# Mutating a nanobody against an IS30-like helix-turn-helix domain

The target was a transposase IS30-like HTH domain-containing protein from Leuconostoc.

Target sequence: MTSLSSQERTVIQTLLELNYSVRAIARFINRSPATVSVEIHQVTPYKADIAHALALKKRHLRGRHHTH

Starting nanobody binder, numbered sequentially: QVQLAESGGGLVQPGGSLRLSCSASGGSSYFKLMGWYRQAPGKQRELVASILDSGIIYTNYADSVKGRFTISRDNVEKRVYLEMNNLKPEDTAVYYCNADDLSGNYWGQGTQVTVSS

Predicted starting complex, target first:
């Protein structure tokens, strides 16, 4: 699963504000360091609410289709 | 130097319970990030549960243990616990305590949990 939850994003922001490394964040949320690195660079400075809104926008653009 | 010590492992029947404890000594002090991992023979080490105390408590659990295991911490004793209920043979593994501070990641030596009839 590559989708991050809202709670996971809040934890990422919290740990970044406490100056924890990408590897420590990845260990806590049980995701790869690559997944965390991609997430934190999509918006600078990282804001969990902005990042989550972008994820929802991407999900909306893909749509919901019964046939596709 | 930071040292982590696990205790509470043992042999238990399916459906049984155990409580693991991890203590930290040395280093600077209180760890905000702590967790439990396990490794069964022939498998990679995997997360079981993790806990963050940032002033708000956040926890994370592996799907396979949700509803059966509970991670908690005692700030006075500087310990982390894993309460394991309804144990299954697939929970058999060496369980490791892990802690993160800003300077490093630390592991205990592990405690054996065996779930067998």
């Amino acid at each position: 699963m590559t989708s991050l939850s809202s709670q996971e994003r809040t934890v990422i922001q919290t740990l970044l504000e406490l100056n924890y490394s990408v590897r420590a964040i990845a260990r806590f949320i049980n995701r790869s360091p690559a997944t965390v690195s991609v997430e934190i660079h999509q918006v600078t400075p990282y804001k969990a609410d902005i990042a989550h809104a972008l994820a929802l926008k991407k999900r909306h653009l893909r749509g919901r289709h019964h046939t596709h | 130097q930071v040292q982590l010590a696990e205790s509470g492992g043992g042999l238990v029947q399916p459906g049984g319970s155990l409580r693991l404890s991890c203590s930290a000594s040395g280093g600077s002090s209180y760890f905000k990030l702590m967790g439990w991992y396990r490794q069964a023979p022939g498998k990679q080490r995997e997360l079981v549960a993790s806990i963050l105390d940032s002033g708000i408590i956040y926890t994370n659990y592996a799907d396979s243990v949700k509803g059966r295991f509970t991670i908690s911490r005692d700030n006075v004793e500087k310990r982390v616990y894993l309460e394991m209920n309804n144990l299954k043979p697939e929970d058999t593994a060496v369980y490791y305590c892990n802690a993160d501070d800003l300077s490093g990641n630390y592991w205990g030596q592990g405690t054996q949990v065996t779930v067998s009839s």

All structures and binding effects here came from computation, not measurement.

## 1. Positions 33 and 52

L to W at position 33 with L to Y at position 52 had a strongly negative predicted binding outlook against the starting design. The binder's L33 (CDR1) and L52 (CDR2) had both packed on target L15 and F28, and L33 also on target Y20. The mutant had no reliable pose, perhaps because two bulky rings crowded this hydrophobic patch.

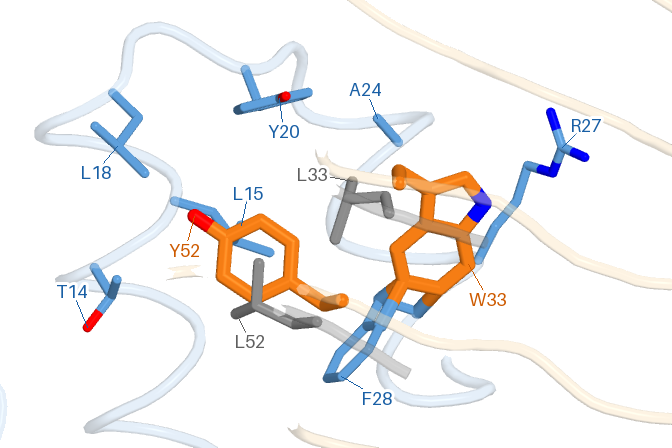
L to W at 33 and L to Y at 52 near target L15, Y20 and F28, with old side chains gray, new ones orange and target residues blue. Each close-up shows one of several predicted models, with close polar atoms joined by dashes; the text goes by what most predictions agree on, which may be fewer bonds.

## 2. Positions 101 and 105

With D to N at position 101 and N to R at position 105, the complex was predicted to form far less readily. In CDR3, D101 had grazed target Y20 and N105 had rested against target R27. No dependable pose emerged. Losing an acid and adding a positive charge near that arginine may have caused repulsion.

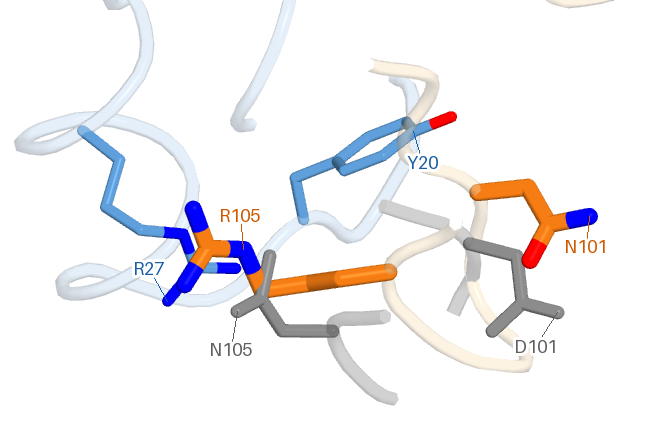
D to N at 101 and N to R at 105, with target Y20 and R27.

## 3. Positions 33 and 58

L to W at position 33 plus Y to W at position 58 seemed to hurt predicted binding badly. The binder's Y58 (CDR2) had covered target V11 and F28. Docking became uncertain, and since both large-ring mutants at 33 had fared alike, crowding there was a plausible, unproven cause.

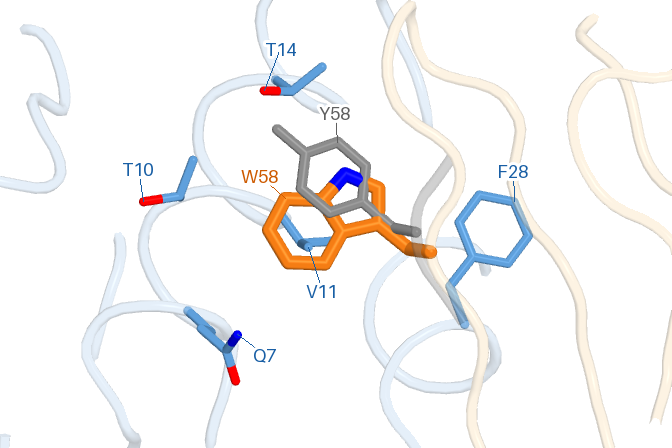
Y to W at 58, with target Q7, T10, V11 and F28.

## 4. Positions 50 and 105

For S to D at position 50 with N to I at position 105, the computed outlook was negative. The binder's S50 (CDR2) had packed on target F28 and hydrogen-bonded to its backbone. The mutant's placement was unclear. Burying a charge at 50 could be costly, though isoleucine also removed a polar neighbor of target R27.

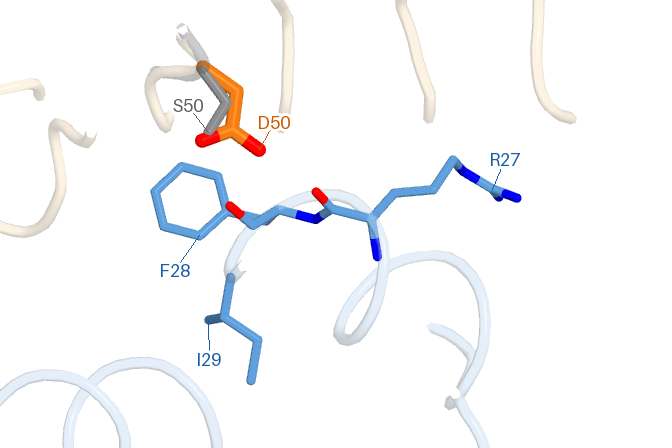
S to D at 50, overlaid on the earlier pose, with target R27, F28 and I29.

## 5. Positions 33 and 50

After L to M at position 33 and S to Q at position 50, the complex was expected to form much less readily. Both original residues had touched target F28, and no trustworthy pose remained. Methionine stayed hydrophobic, but glutamine may have been too long to reproduce serine's close hydrogen bond.

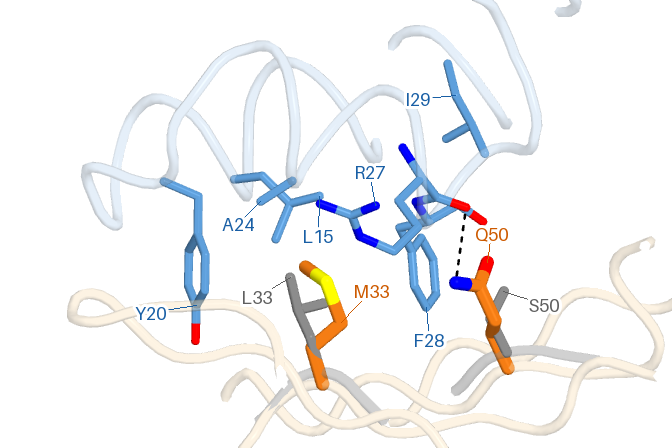
L to M at 33 and S to Q at 50, with target L15, Y20 and F28.

## 6. Positions 52 and 59

L to F at position 52 with T to K at position 59 appeared to hurt modelled binding. F52 kept leucine's contacts and reached target L18 too. However, T59 (CDR2) had brushed target Q7 and F28, whereas K59 made no stable contact, and the binder's N60 lost its hydrogen bond to the target I29 backbone. The extra packing apparently did not compensate.

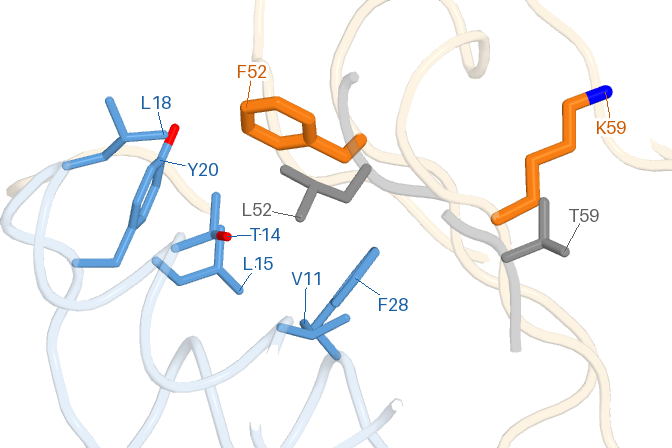
L to F at 52 and T to K at 59, with target L15, L18 and F28.

## 7. Positions 51 and 52

I to F at position 51 with L to Y at position 52 gave a very poor predicted outlook. I51 (CDR2) had only skimmed target F28, while L52 had packed against it. No convincing pose was found. Since phenylalanine at 52 had allowed one, tyrosine's hydroxyl may have suited this nonpolar spot poorly.

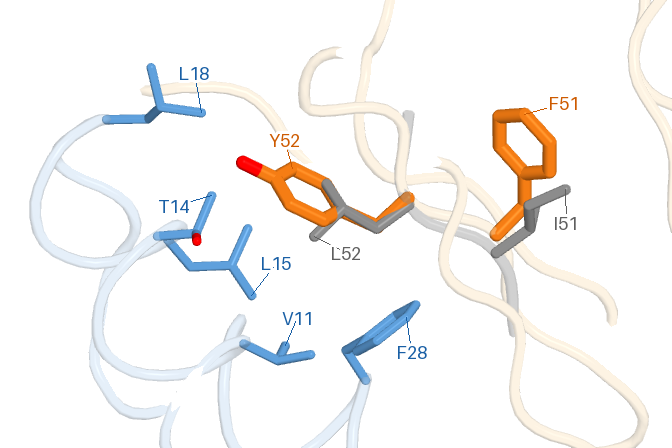
I to F at 51 and L to Y at 52, with target L15, L18 and F28.

## 8. Positions 50 and 52

Given S to M at position 50 and L to K at position 52, the complex was predicted to form far less readily. Its arrangement was unresolved. Methionine lacked serine's hydrogen-bonding hydroxyl, and lysine brought charge to where leucine had met target L15 and F28. Either could have been responsible.

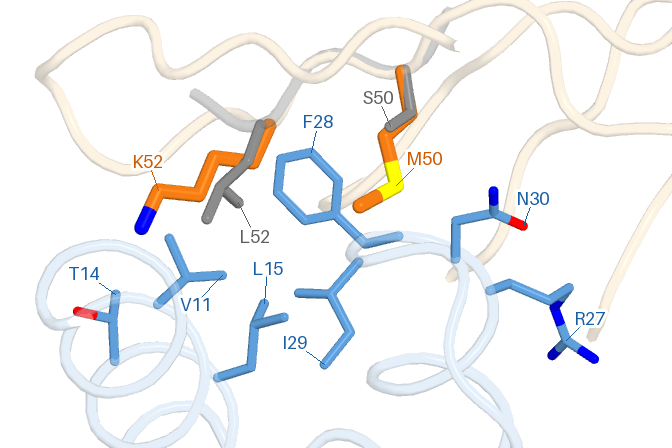
S to M at 50 and L to K at 52, overlaid on the earlier pose, with target L15 and F28.

## 9. Positions 100 and 102

D to N at position 100 plus L to F at position 102 seemed very harmful to predicted binding. In CDR3, D100 had packed on target A24 and formed a salt bridge with target R27, while L102 lay against target Y20. No reliable pose survived. Asparagine has aspartate's shape without its charge, suggesting that the salt bridge mattered, although the larger ring at 102 may have contributed.

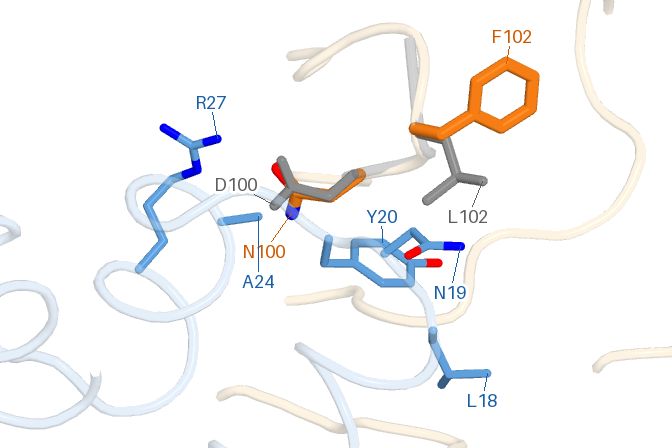
D to N at 100 and L to F at 102, overlaid on the earlier pose, with target Y20, A24 and R27.

## 10. Positions 58 and 102

The computed outlook for Y to R at position 58 with L to I at position 102 was unfavorable. The pose was uncertain. Arginine replaced an aromatic cover for target V11 and F28 with a flexible, charged chain, while isoleucine's earlier branching may have altered the fit against target Y20.

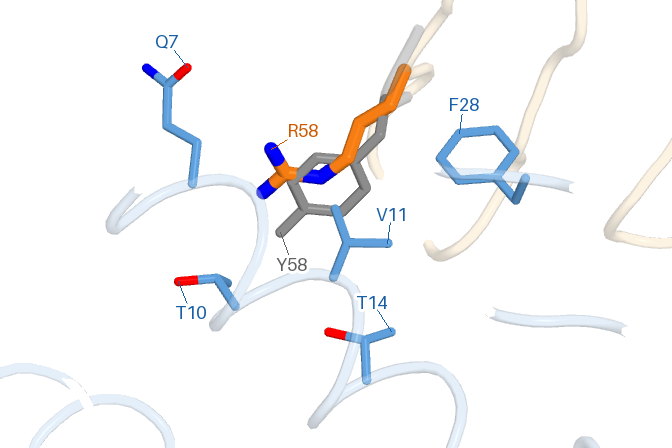
Y to R at 58, with target V11, T14 and F28.

## 11. Positions 33 and 103

With L to I at position 33 and S to R at position 103, the complex was predicted to form far more readily. I33 kept contact with target L15 and Y20 but not F28. Position 103 (CDR3) had no steady target contact before or after. The contacts did not explain the gain, and neither mutation was tested alone. This mutant replaced the starting design as the best design so far.

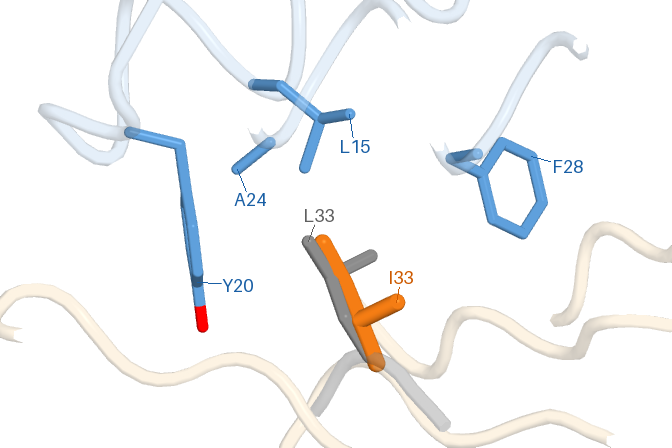
L to I at 33, with target L15, Y20, A24 and F28.

## 12. Positions 51 and 100

I to L at position 51 plus D to Y at position 100 seemed to hurt predicted binding severely relative to mutant 11. The binder could not be placed with confidence. The mutation at 51 was conservative and peripheral, so losing the salt bridge to target R27 was the likelier cause.

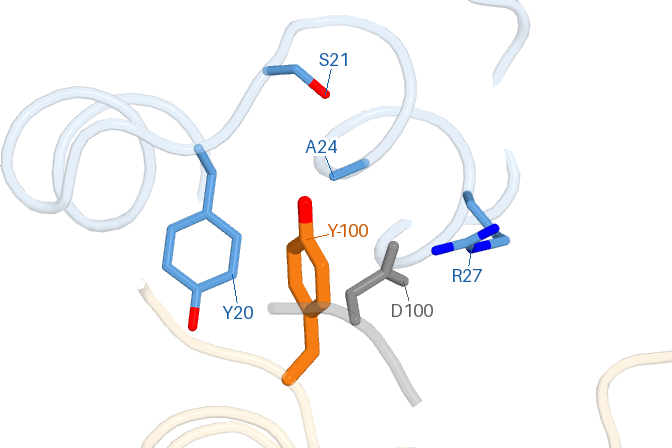
D to Y at 100, with target Y20, A24 and R27.

## 13. Positions 51 and 59

I to Y at position 51 with T to L at position 59 had a positive predicted outlook. Both positions still only grazed target F28, and 59 no longer brushed target Q7. The binder's framework Y37 regained a hydrogen bond to the target R27 backbone, seen in the starting design, so the benefit may have been indirect. Both mutations were carried forward into the best design so far.

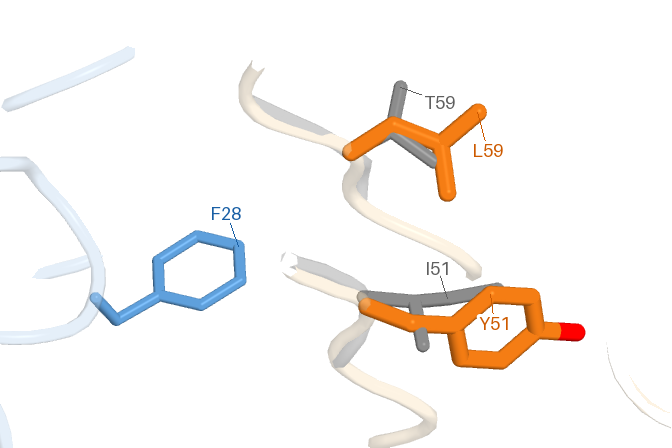
I to Y at 51 and T to L at 59, with target F28.

## 14. Positions 52 and 101

After L to Y at position 52 and D to Y at position 101, the complex was expected to form much less readily than with mutant 13. No credible pose appeared. D101 had only lightly touched target Y20, whereas tyrosine again displaced leucine from target L15 and F28, strengthening the suspicion against it at 52.

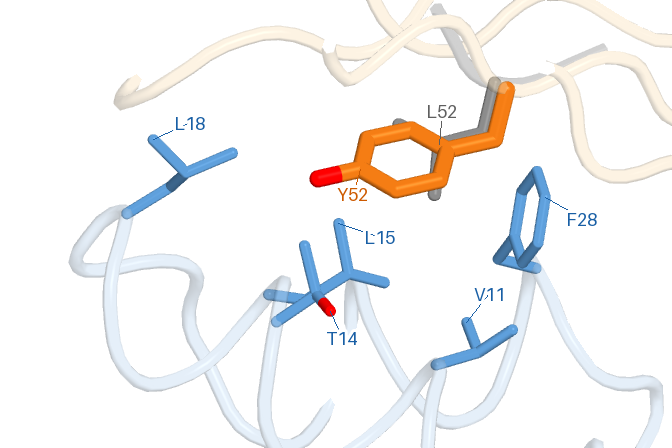
L to Y at 52, with target L15, L18 and F28.

## 15. Positions 50 and 100

S to F at position 50 plus D to F at position 100 appeared very damaging to modelled binding. The docking was ambiguous. Phenylalanine could supply neither the hydrogen bond to the target F28 backbone nor the salt bridge to target R27, and hydrophobic bulk was apparently no substitute.

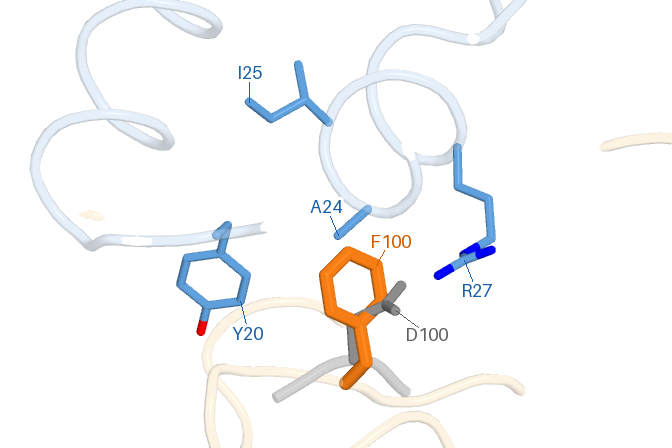
D to F at 100, overlaid on the earlier pose, with target Y20, A24 and R27.

## 16. Positions 100 and 105

For D to R at position 100 with N to R at position 105, the computed outlook was strongly negative. Both original residues had contacted target R27, and the mutant had no dependable pose. An attractive charge pair had probably given way to repulsion among arginines.

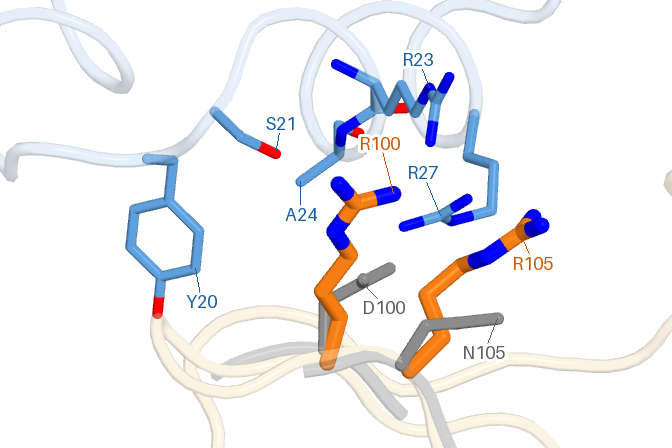
D to R at 100 and N to R at 105, overlaid on the earlier pose, with target R23, A24 and R27.

## 17. Positions 51 and 58

With Y to W at position 51 and Y to W at position 58, the complex was predicted to form about as readily as with mutant 13, which was retained. W51 still only skimmed target F28. W58 kept target V11 and F28 and added Q7 and T10, without a net gain. This tolerance pointed to W33 as mutant 3's likelier problem.

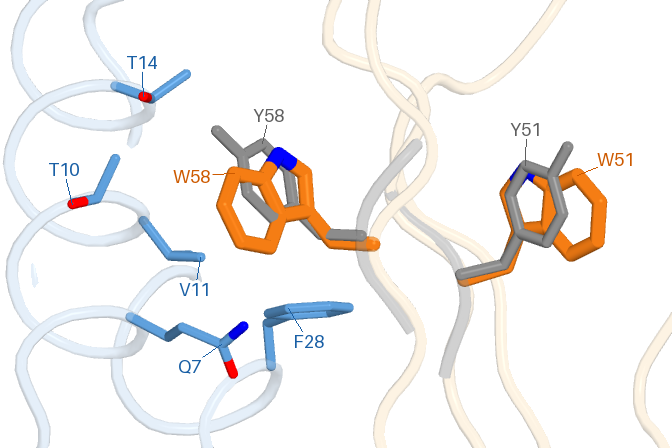
Y to W at 51 and 58, with target Q7, T10, V11 and F28.

## 18. Positions 102 and 105

L to P at position 102 plus N to Q at position 105 seemed to hurt predicted binding. P102 retained leucine's packing on target N19 and Y20, and Q105 added a hydrogen bond to target R27. Elsewhere, binder K32 and I33 gained packing on target L18 and F28, respectively, and D100's backbone bonded to target Y20. But binder S50 lost its bond to the target F28 backbone, and D100 left target A24. These losses may have outweighed the gains.

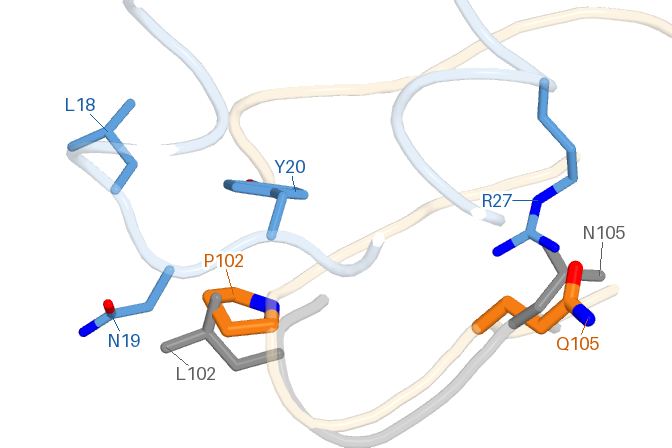
L to P at 102 and N to Q at 105, with target N19, Y20 and R27.

## What the predictions favored

Mutant 13 was best overall, with a confidently modelled interface and far better predicted binding than the start. It carried I33, Y51, L59 and R103.

Final sequence: QVQLAESGGGLVQPGGSLRLSCSASGGSSYFKIMGWYRQAPGKQRELVASYLDSGIIYLNYADSVKGRFTISRDNVEKRVYLEMNNLKPEDTAVYYCNADDLRGNYWGQGTQVTVSS

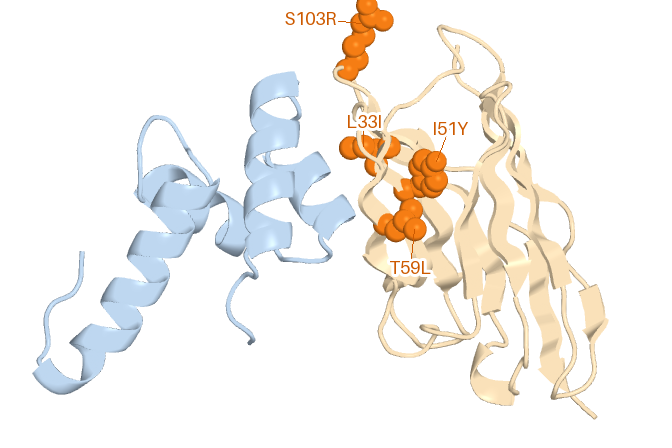
The final complex, with the target pale blue, the binder pale orange and side chains differing from the start as orange spheres.

Because mutations came in pairs, preferences at single positions remained inferences. The predictions favored aliphatic binder residues at 33 and 52 against the target's L15, Y20 and F28 patch, an aromatic at 58 over target V11 and F28, and leucine at 102 against target N19 and Y20.

They also favored keeping the polar anchors: small S50 and framework Y37 and N60 bonding to the backbone of target residues 27 to 29, and acidic D100 pairing with target R27, with neutral N105 alongside.

The predictions argued against replacing S50 or D100, against tryptophan at 33 or tyrosine at 52, and against positive charge at 52, 58 or beside target R27. Extra contacts did not pay when existing backbone hydrogen bonds were lost.